# Fitting a nanobody to a DUF1902 protein

A binder for this site has to satisfy three kinds of chemistry at once: an exposed phenylalanine on a strand, backbone groups that need hydrogen-bond partners, and a helix on which greasy side chains sit among glutamates. The target is a DUF1902 domain-containing protein from Micromonosporaceae, and the binder is a 125-residue nanobody. Nothing here is measured; all structures and effects on binding are computed.

Target sequence: MSRAYRVIVTREDDAWLADVPDLPGTQTFARNLPSLDANVREAIALTEDLPEGAEVDLAISYEYRTGDA

Starting nanobody: QVQLQESGGGLVQAGGSLRLSCAASGRTSKILTVGWFRQAPGKEREFVATIYLRAGNTYYTDSVKGRFTISRDNAKNTVYLQMNSLKPDDTAVYYCAAVEPGSGIPSSLGAYAYWGQGTQVTVSS

Computed backbone of the complex, before any changes:
Amino acid sequence: MSRAYRVIVTREDDAWLADVPDLPGTQTFARNLPSLDANVREAIALTEDLPEGAEVDLAISYEYRTGDA
Amino acid sequence: QVQLQESGGGLVQAGGSLRLSCAASGRTSKILTVGWFRQAPGKEREFVATIYLRAGNTYYTDSVKGRFTISRDNAKNTVYLQMNSLKPDDTAVYYCAAVEPGSGIPSSLGAYAYWGQGTQVTVSS
Repeated sequence: MSRAYRVIVTREDDAWLADVPDLPGTQTFARNLPSLDANVREAIALTEDLPEGAEVDLAISYEYRTGDA
Repeated sequence: QVQLQESGGGLVQAGGSLRLSCAASGRTSKILTVGWFRQAPGKEREFVATIYLRAGNTYYTDSVKGRFTISRDNAKNTVYLQMNSLKPDDTAVYYCAAVEPGSGIPSSLGAYAYWGQGTQVTVSS
């Protein structure tokens, strides 16, 4: 486990959006939080060239932003 | 490095169904999502649906929810768009496109690096 990834989560209409600040341009979205977590892990794993399946072991710190921020 | 080819378009009556296919070849291991966009004459290309290839999670634009279903067959490197209850307003050229991570949010045209050539869908009344 190399490091924890900070993931910023916002709500927009009927979707949850995730941004990974340490990996610029790595953004995902989903209609519910369990799907968002899976999508984020996939995106990080692809960006870091991790083997398929390694994404379940990623350390992620979620920050939930309220409102329009 | 990634080639996308759409198929399955055609002419269909309103209320009918079509299934589009998007076959991917080349260096597909880095693809995060495959999505569908459509463009009617004189209009901007608009997002329709996307699927995350590993997780299988999907997202649809409001106008197609409940009528269109996106799915994947990773063994064949193919993504499908099942279009039911078609309306004349669905008439457009449909494009599949692929996103690698780091290019922005997968609902945005600007995030997509790879595009197919398009397949025409015409819905008559």

Numbering runs sequentially along each chain rather than by an antibody scheme. Substitutions are always in the binder, and each candidate is built on and compared with the running best, initially the starting nanobody.

## 1. Y52F + Y59K

In CDR2, Y52 lies against target T28, F29 and N39 and hydrogen-bonds to the F29 backbone, while Y59 rests on target A15 and F29. The complex with the binder bearing Y52F + Y59K is predicted to be far looser than with the running best. No reliable pose emerges, so new contacts cannot be read. The lost hydroxyl at 52, the lost ring at 59, or both could be responsible.

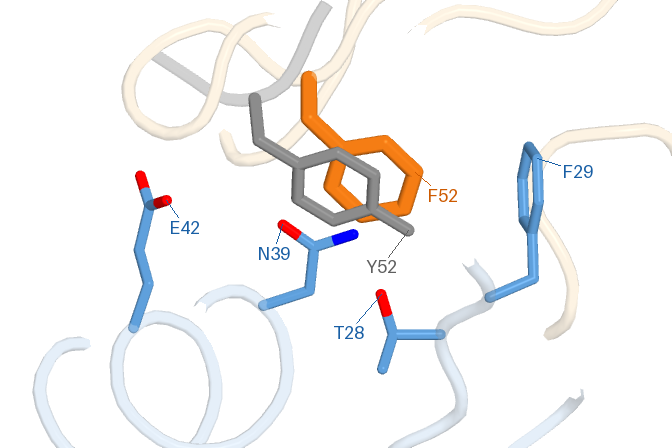
Y52F beside target T28, F29, N39 and E42, with the old side chain gray, the new one orange and target residues blue. Here and below, any dashes link polar atoms that lie close in one sampled model; the text counts only contacts that most of the models share.

## 2. L32F + P101Y + S103W

L32 in CDR1 meets the target helix at E42, A43 and L46. In CDR3, P101 touches target L46, and S103 makes a backbone-to-backbone hydrogen bond with target G25. L32F + P101Y + S103W is predicted to weaken binding greatly. The variant cannot be placed with confidence; three added aromatics may be too bulky for these surfaces.

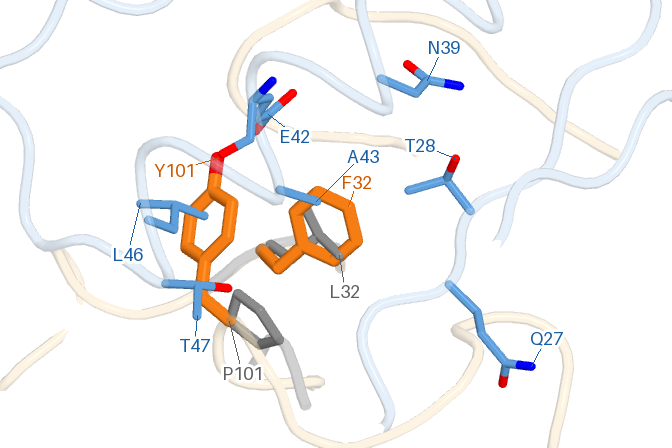
L32F and P101Y overlaid on the earlier pose, near target E42, A43, L46 and T47.

## 3. T50S + Y52R + S107D

T50 in CDR2, Y52, and S107 in CDR3 all contact target F29. Against the target, the T50S + Y52R + S107D variant is predicted to perform far worse than the running best. Its binding geometry is unresolved. Two charges beside a phenyl ring would be costly to shield from water, which is one plausible cause.

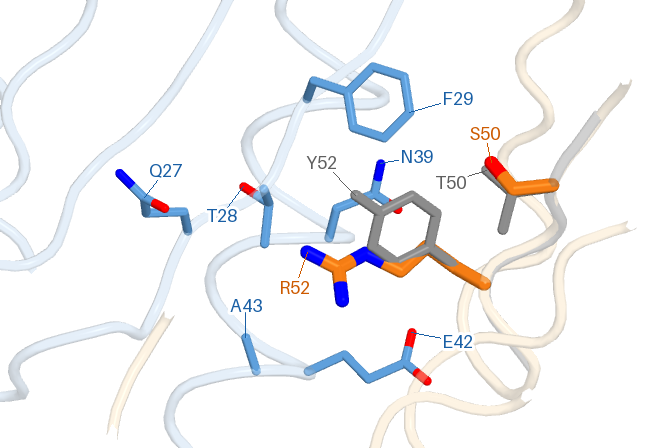
Y52R and T50S overlaid on the earlier pose, near target T28, F29 and N39.

## 4. T50S + Y59K

T50 and Y59 both help cover target F29, and Y59 also reaches A15. Introduced into the binder, T50S + Y59K gives a predicted affinity that is severely compromised. With no dependable pose, the reason is an inference: removing a methyl group and a ring may leave F29 poorly covered.

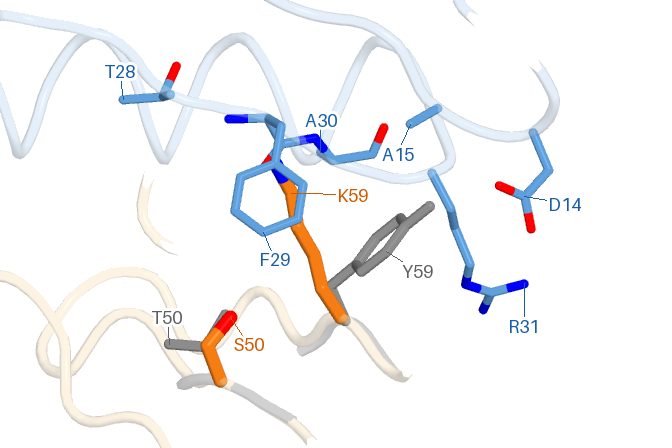
Y59K and T50S overlaid on the earlier pose, near target A15, F29 and R31.

## 5. Y52R + Y59Q

These two tyrosines flank target F29, with Y52 also bonding to its backbone. If the binder is edited by Y52R + Y59Q, it is expected to bind much less strongly. Its placement is uncertain. Arginine and glutamine can donate hydrogen bonds, but flexible polar chains probably make poor replacements for two rigid rings.

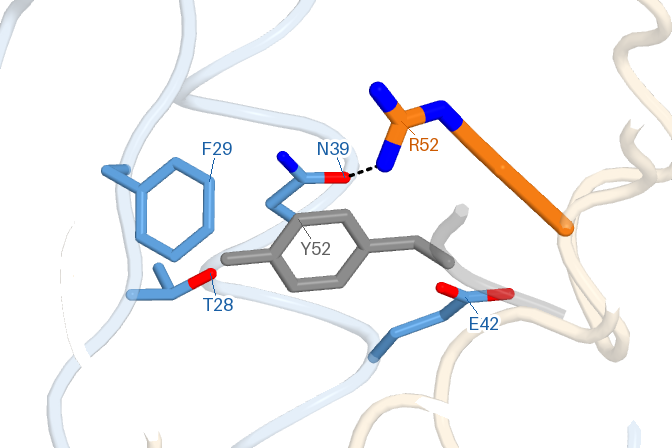
Y52R with target T28, F29, N39 and E42.

## 6. S103T + G104K

S103 and G104 in CDR3 each hydrogen-bond, main chain to main chain, with G25 in a target loop. The predicted outcome of S103T + G104K is a large loss of binding. No trustworthy complex is obtained. Both replacements keep their backbone bonding groups, so the trouble may be loop shape, since glycine allows conformations that other residues resist.

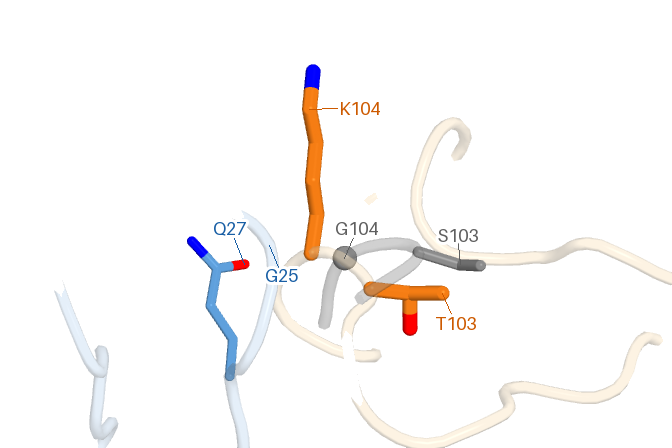
G104K and S103T with target G25 and Q27.

## 7. L53R + Y59I

L53 in CDR2 only grazes target E42, whereas Y59 sits against A15 and F29. With L53R + Y59I, the modelled complex is likely looser than with the running best. The drop is plain rather than large, but the pose is too uncertain to show whether R53 pairs with E42. Isoleucine is hydrophobic, yet may lack the reach and flat face of tyrosine.

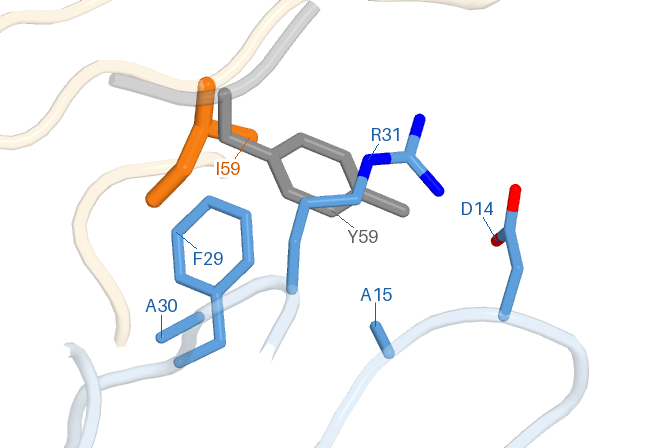
Y59I with target D14, A15, F29, A30 and R31.

## 8. Y59Q + G104P

Y59 contacts target A15 and F29, and the G104 backbone bonds to target G25. Y59Q + G104P sharply weakens predicted binding. The model settles on no clear arrangement. Proline has no amide hydrogen and restricts the backbone, which could disrupt the pairing with G25, though the ring at 59 is lost too.

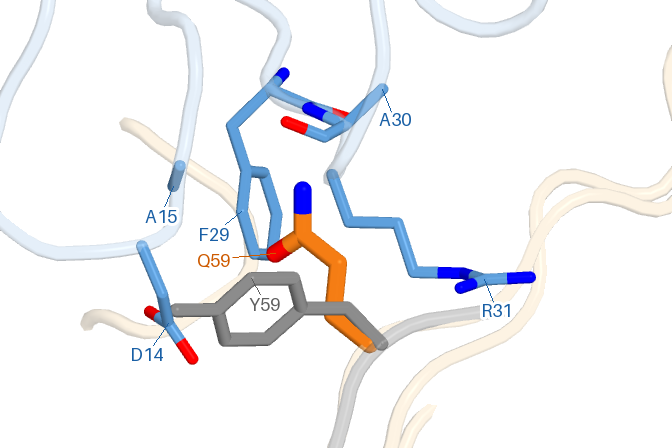
Y59Q overlaid on the earlier pose, with target D14, A15, F29, A30 and R31.

## 9. I31Y + L32W

In CDR1, I31 brushes target L46, and L32 fits against E42, A43 and L46. The I31Y + L32W variant is expected to perform far worse against the target than the running best. Its contacts cannot be assigned. Two adjacent large rings may crowd the helix or reshape CDR1.

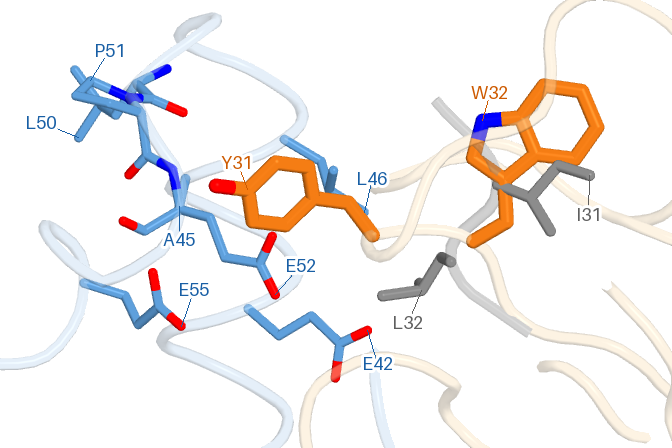
I31Y and L32W overlaid on the earlier pose, near target E42, A45, L46 and E52.

## 10. P101L + G102P

P101 leans on target L46, and G102 shares a backbone hydrogen bond with target G25. Introducing P101L + G102P leaves the computed affinity badly compromised. There is no reliable structure to inspect. Shifting the proline along by one position may bend CDR3 differently, and leucine could also be too long at 101.

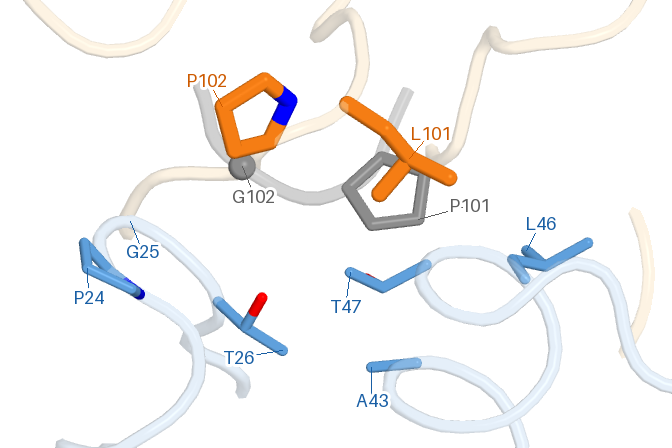
P101L and G102P near target G25, A43, L46 and T47.

## 11. G102H + P106V

G102 pairs with the target G25 backbone, while P106 in CDR3 lies against target F29. Edited by G102H + P106V, the binder is predicted to bind much less strongly. The docking is ambiguous. Histidine may need more room than 102 offers, and removing the proline may loosen the loop over F29.

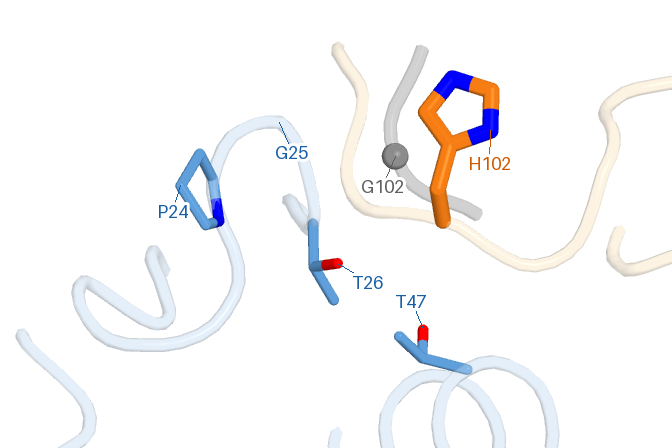
G102H overlaid on the earlier pose, with target P24, G25, T26 and T47.

## 12. Y52F + S107T

Y52 and S107 both touch target F29, and Y52 bonds to its backbone. The computed outcome of Y52F + S107T is a plain loss of binding, again without a secure pose. Both candidates carrying F52 lose ground, suggesting that a ring without a hydrogen-bond donor is insufficient here. The extra methyl at 107 could also contribute.

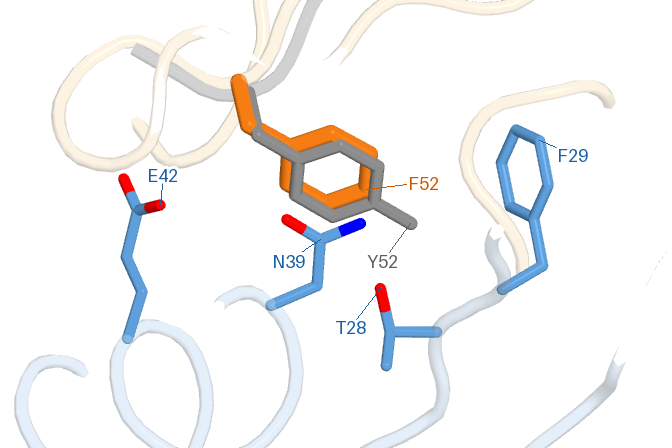
Y52F with target T28, F29, N39 and E42.

## 13. Y52W + G102A

Y52 contacts target T28, F29 and N39 and bonds to the F29 backbone; G102 bonds to the target G25 backbone. The complex with the binder bearing Y52W + G102A is predicted to be tighter than with the running best, and this candidate takes its place.

W52 stays against F29 and N39 and now hydrogen-bonds to T28 instead of F29. A102 gives up the G25 bond and only skims target P24, G25, T26 and T47. Nearby, binder P101 gains contact with target T47, and binder I105 with target T28. Tryptophan combines a broad ring with a donor, whereas phenylalanine lacks the donor and arginine the ring. That may explain the gain, but alanine could also help by settling CDR3.

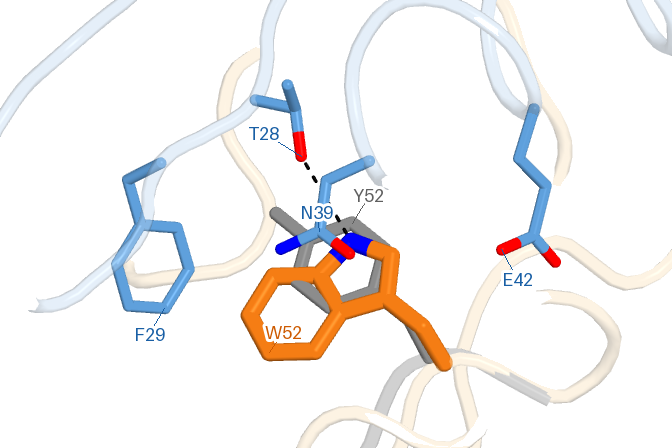
Y52W with target T28, F29, N39 and E42.

## 14. L32I + A55Y

L32 contacts target E42, A43 and L46. A55 in CDR2 sits against target A38, with its backbone bonded to E42. L32I + A55Y is expected to weaken binding greatly, and the running best keeps L32 and A55. No convincing pose is found. Tyrosine may not fit where a methyl group meets the helix, and isoleucine's earlier branch may alter the fit at 32.

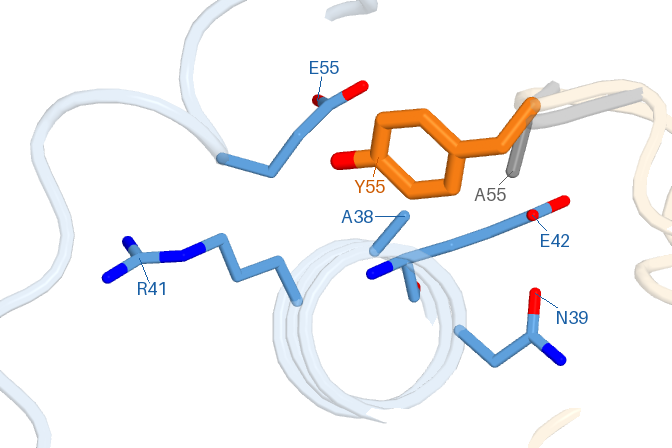
A55Y overlaid on the earlier pose, with target A38, N39, R41, E42 and E55.

## 15. S29T + L53N + V99L

S29 in CDR1 has marginal contact with target L46, as does L53 with target E42. V99 in CDR3 has no steady contact with the target. The S29T + L53N + V99L variant is predicted to perform better than the running best, and all three substitutions carry forward.

The N53 backbone now hydrogen-bonds to E42, while T29 remains peripheral and L99 still makes no steady contact. Asparagine may favor a turn that points the backbone toward the carboxylate. Any contribution from the other two substitutions is not explained by their contacts.

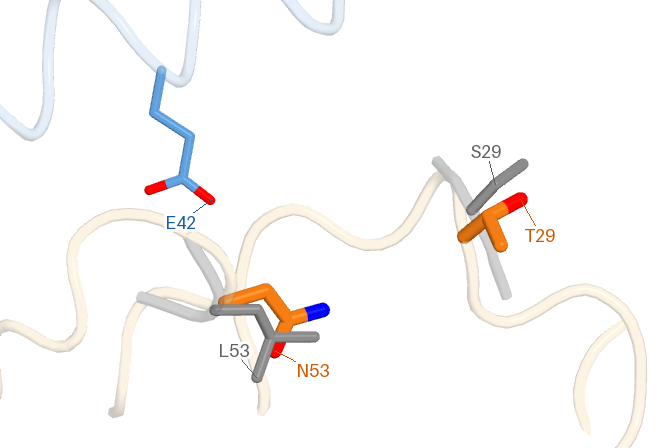
L53N and S29T, with target E42.

## 16. R54W + P101V

R54 in CDR2 forms a salt bridge with target E55, hydrogen-bonds to the L50 backbone and lies along E42, L46 and E52; its own backbone bonds to E42. P101 touches target L46 and T47. Introduced into the binder, R54W + P101V gives an improved predicted affinity, making this the running best.

W54 loses the salt bridge and the L50 bond but keeps the backbone bond to E42, and spreads across target E42, A45, L46, P51, E52 and E55. V101 adds target A43 to L46 and T47. Burying more nonpolar surface may outweigh the lost charge pair. Compact valine may also fit where leucine and tyrosine would crowd, although neither substitution is tested alone.

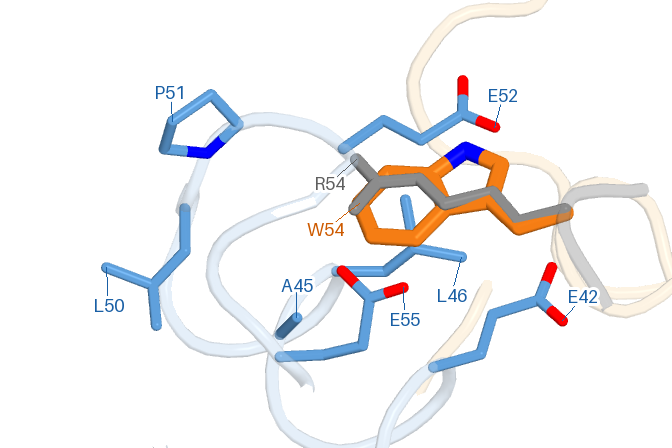
R54W near target E42, A45, L46, P51, E52 and E55.

## 17. L32N + G104R

L32 rests on target E42, A43 and L46, and G104 pairs with the target G25 backbone. With L32N + G104R, the binder is expected to bind far less strongly. Its orientation is left in doubt. Asparagine puts a polar amide against a greasy patch, while arginine may strain the turn at 104.

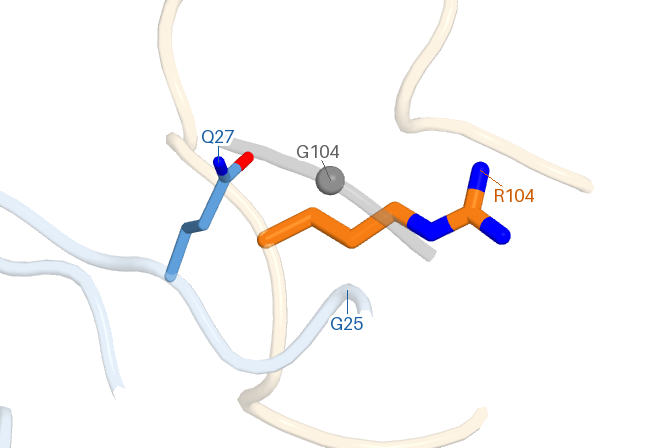
G104R overlaid on the earlier pose, with target G25 and Q27.

## 18. T29S + L32T + G104K

T29 lightly touches target L46, L32 covers E42, A43 and L46, and G104 bonds to target G25. The predicted outcome of T29S + L32T + G104K is a large loss of binding, with no well-defined pose. S29 was present in earlier designs that docked, so suspicion falls mainly on the shorter, more polar side chain at 32 and the lost glycine.

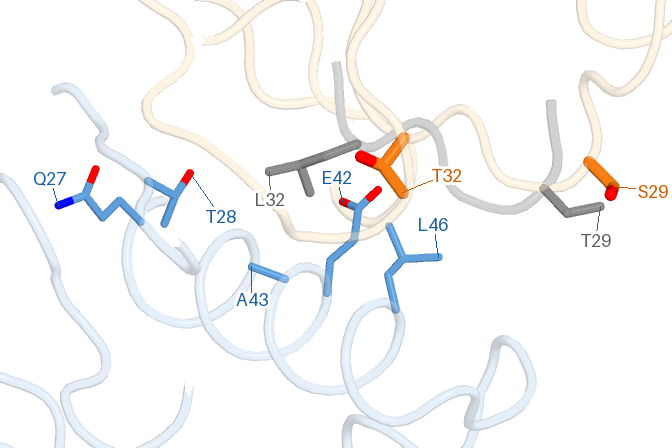
L32T and T29S overlaid on the earlier pose, near target E42, A43 and L46.

## The resulting design

The overall best is candidate 16, which carries S29T + Y52W + L53N + R54W + V99L + P101V + G102A. It is predicted to bind far better than the starting nanobody, and its interface is modelled with confidence.

Final sequence: QVQLQESGGGLVQAGGSLRLSCAASGRTTKILTVGWFRQAPGKEREFVATIWNWAGNTYYTDSVKGRFTISRDNAKNTVYLQMNSLKPDDTAVYYCAALEVASGIPSSLGAYAYWGQGTQVTVSS

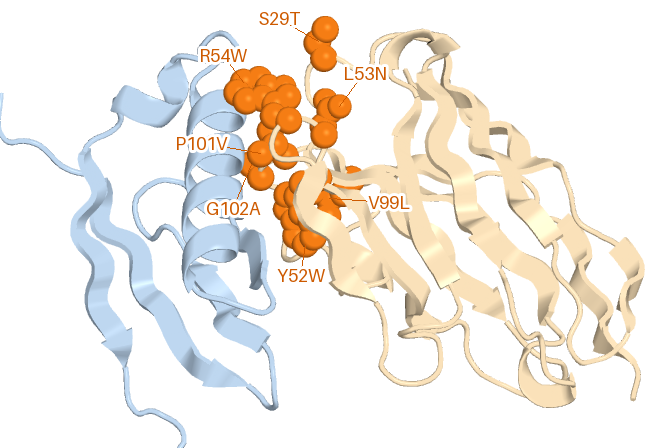
The whole final complex, with the target pale blue, the binder pale orange and side chains that differ from the start as orange spheres.

## What this target wants

Around target F29, the predictions favor close, uncharged cover from binder T50, W52, Y59, I105, P106 and S107. Position 52 appears to need an aromatic ring with a donor. Tyrosine remains the choice at 59, where in the final model it also hydrogen-bonds to target D14.

Along the target helix, they favor leucine at 32, tryptophan at 54, compact valine at 101 and small alanine at 55. The backbones of binder 53, 54 and 55 all bond to target E42. Binder N57 adds hydrogen bonds to target S35 and N39, and binder K30 a salt bridge to target D49, though neither is varied.

At target G25, the favored CDR3 keeps a small residue at 102 and retains S103 and G104 for backbone pairing.

The predictions disfavor added charge around target F29, replacing L32, Y59 or G104, and bulk at 55 or 102. Every candidate changes several positions, so these preferences are inferred from combinations and remain untested by experiment.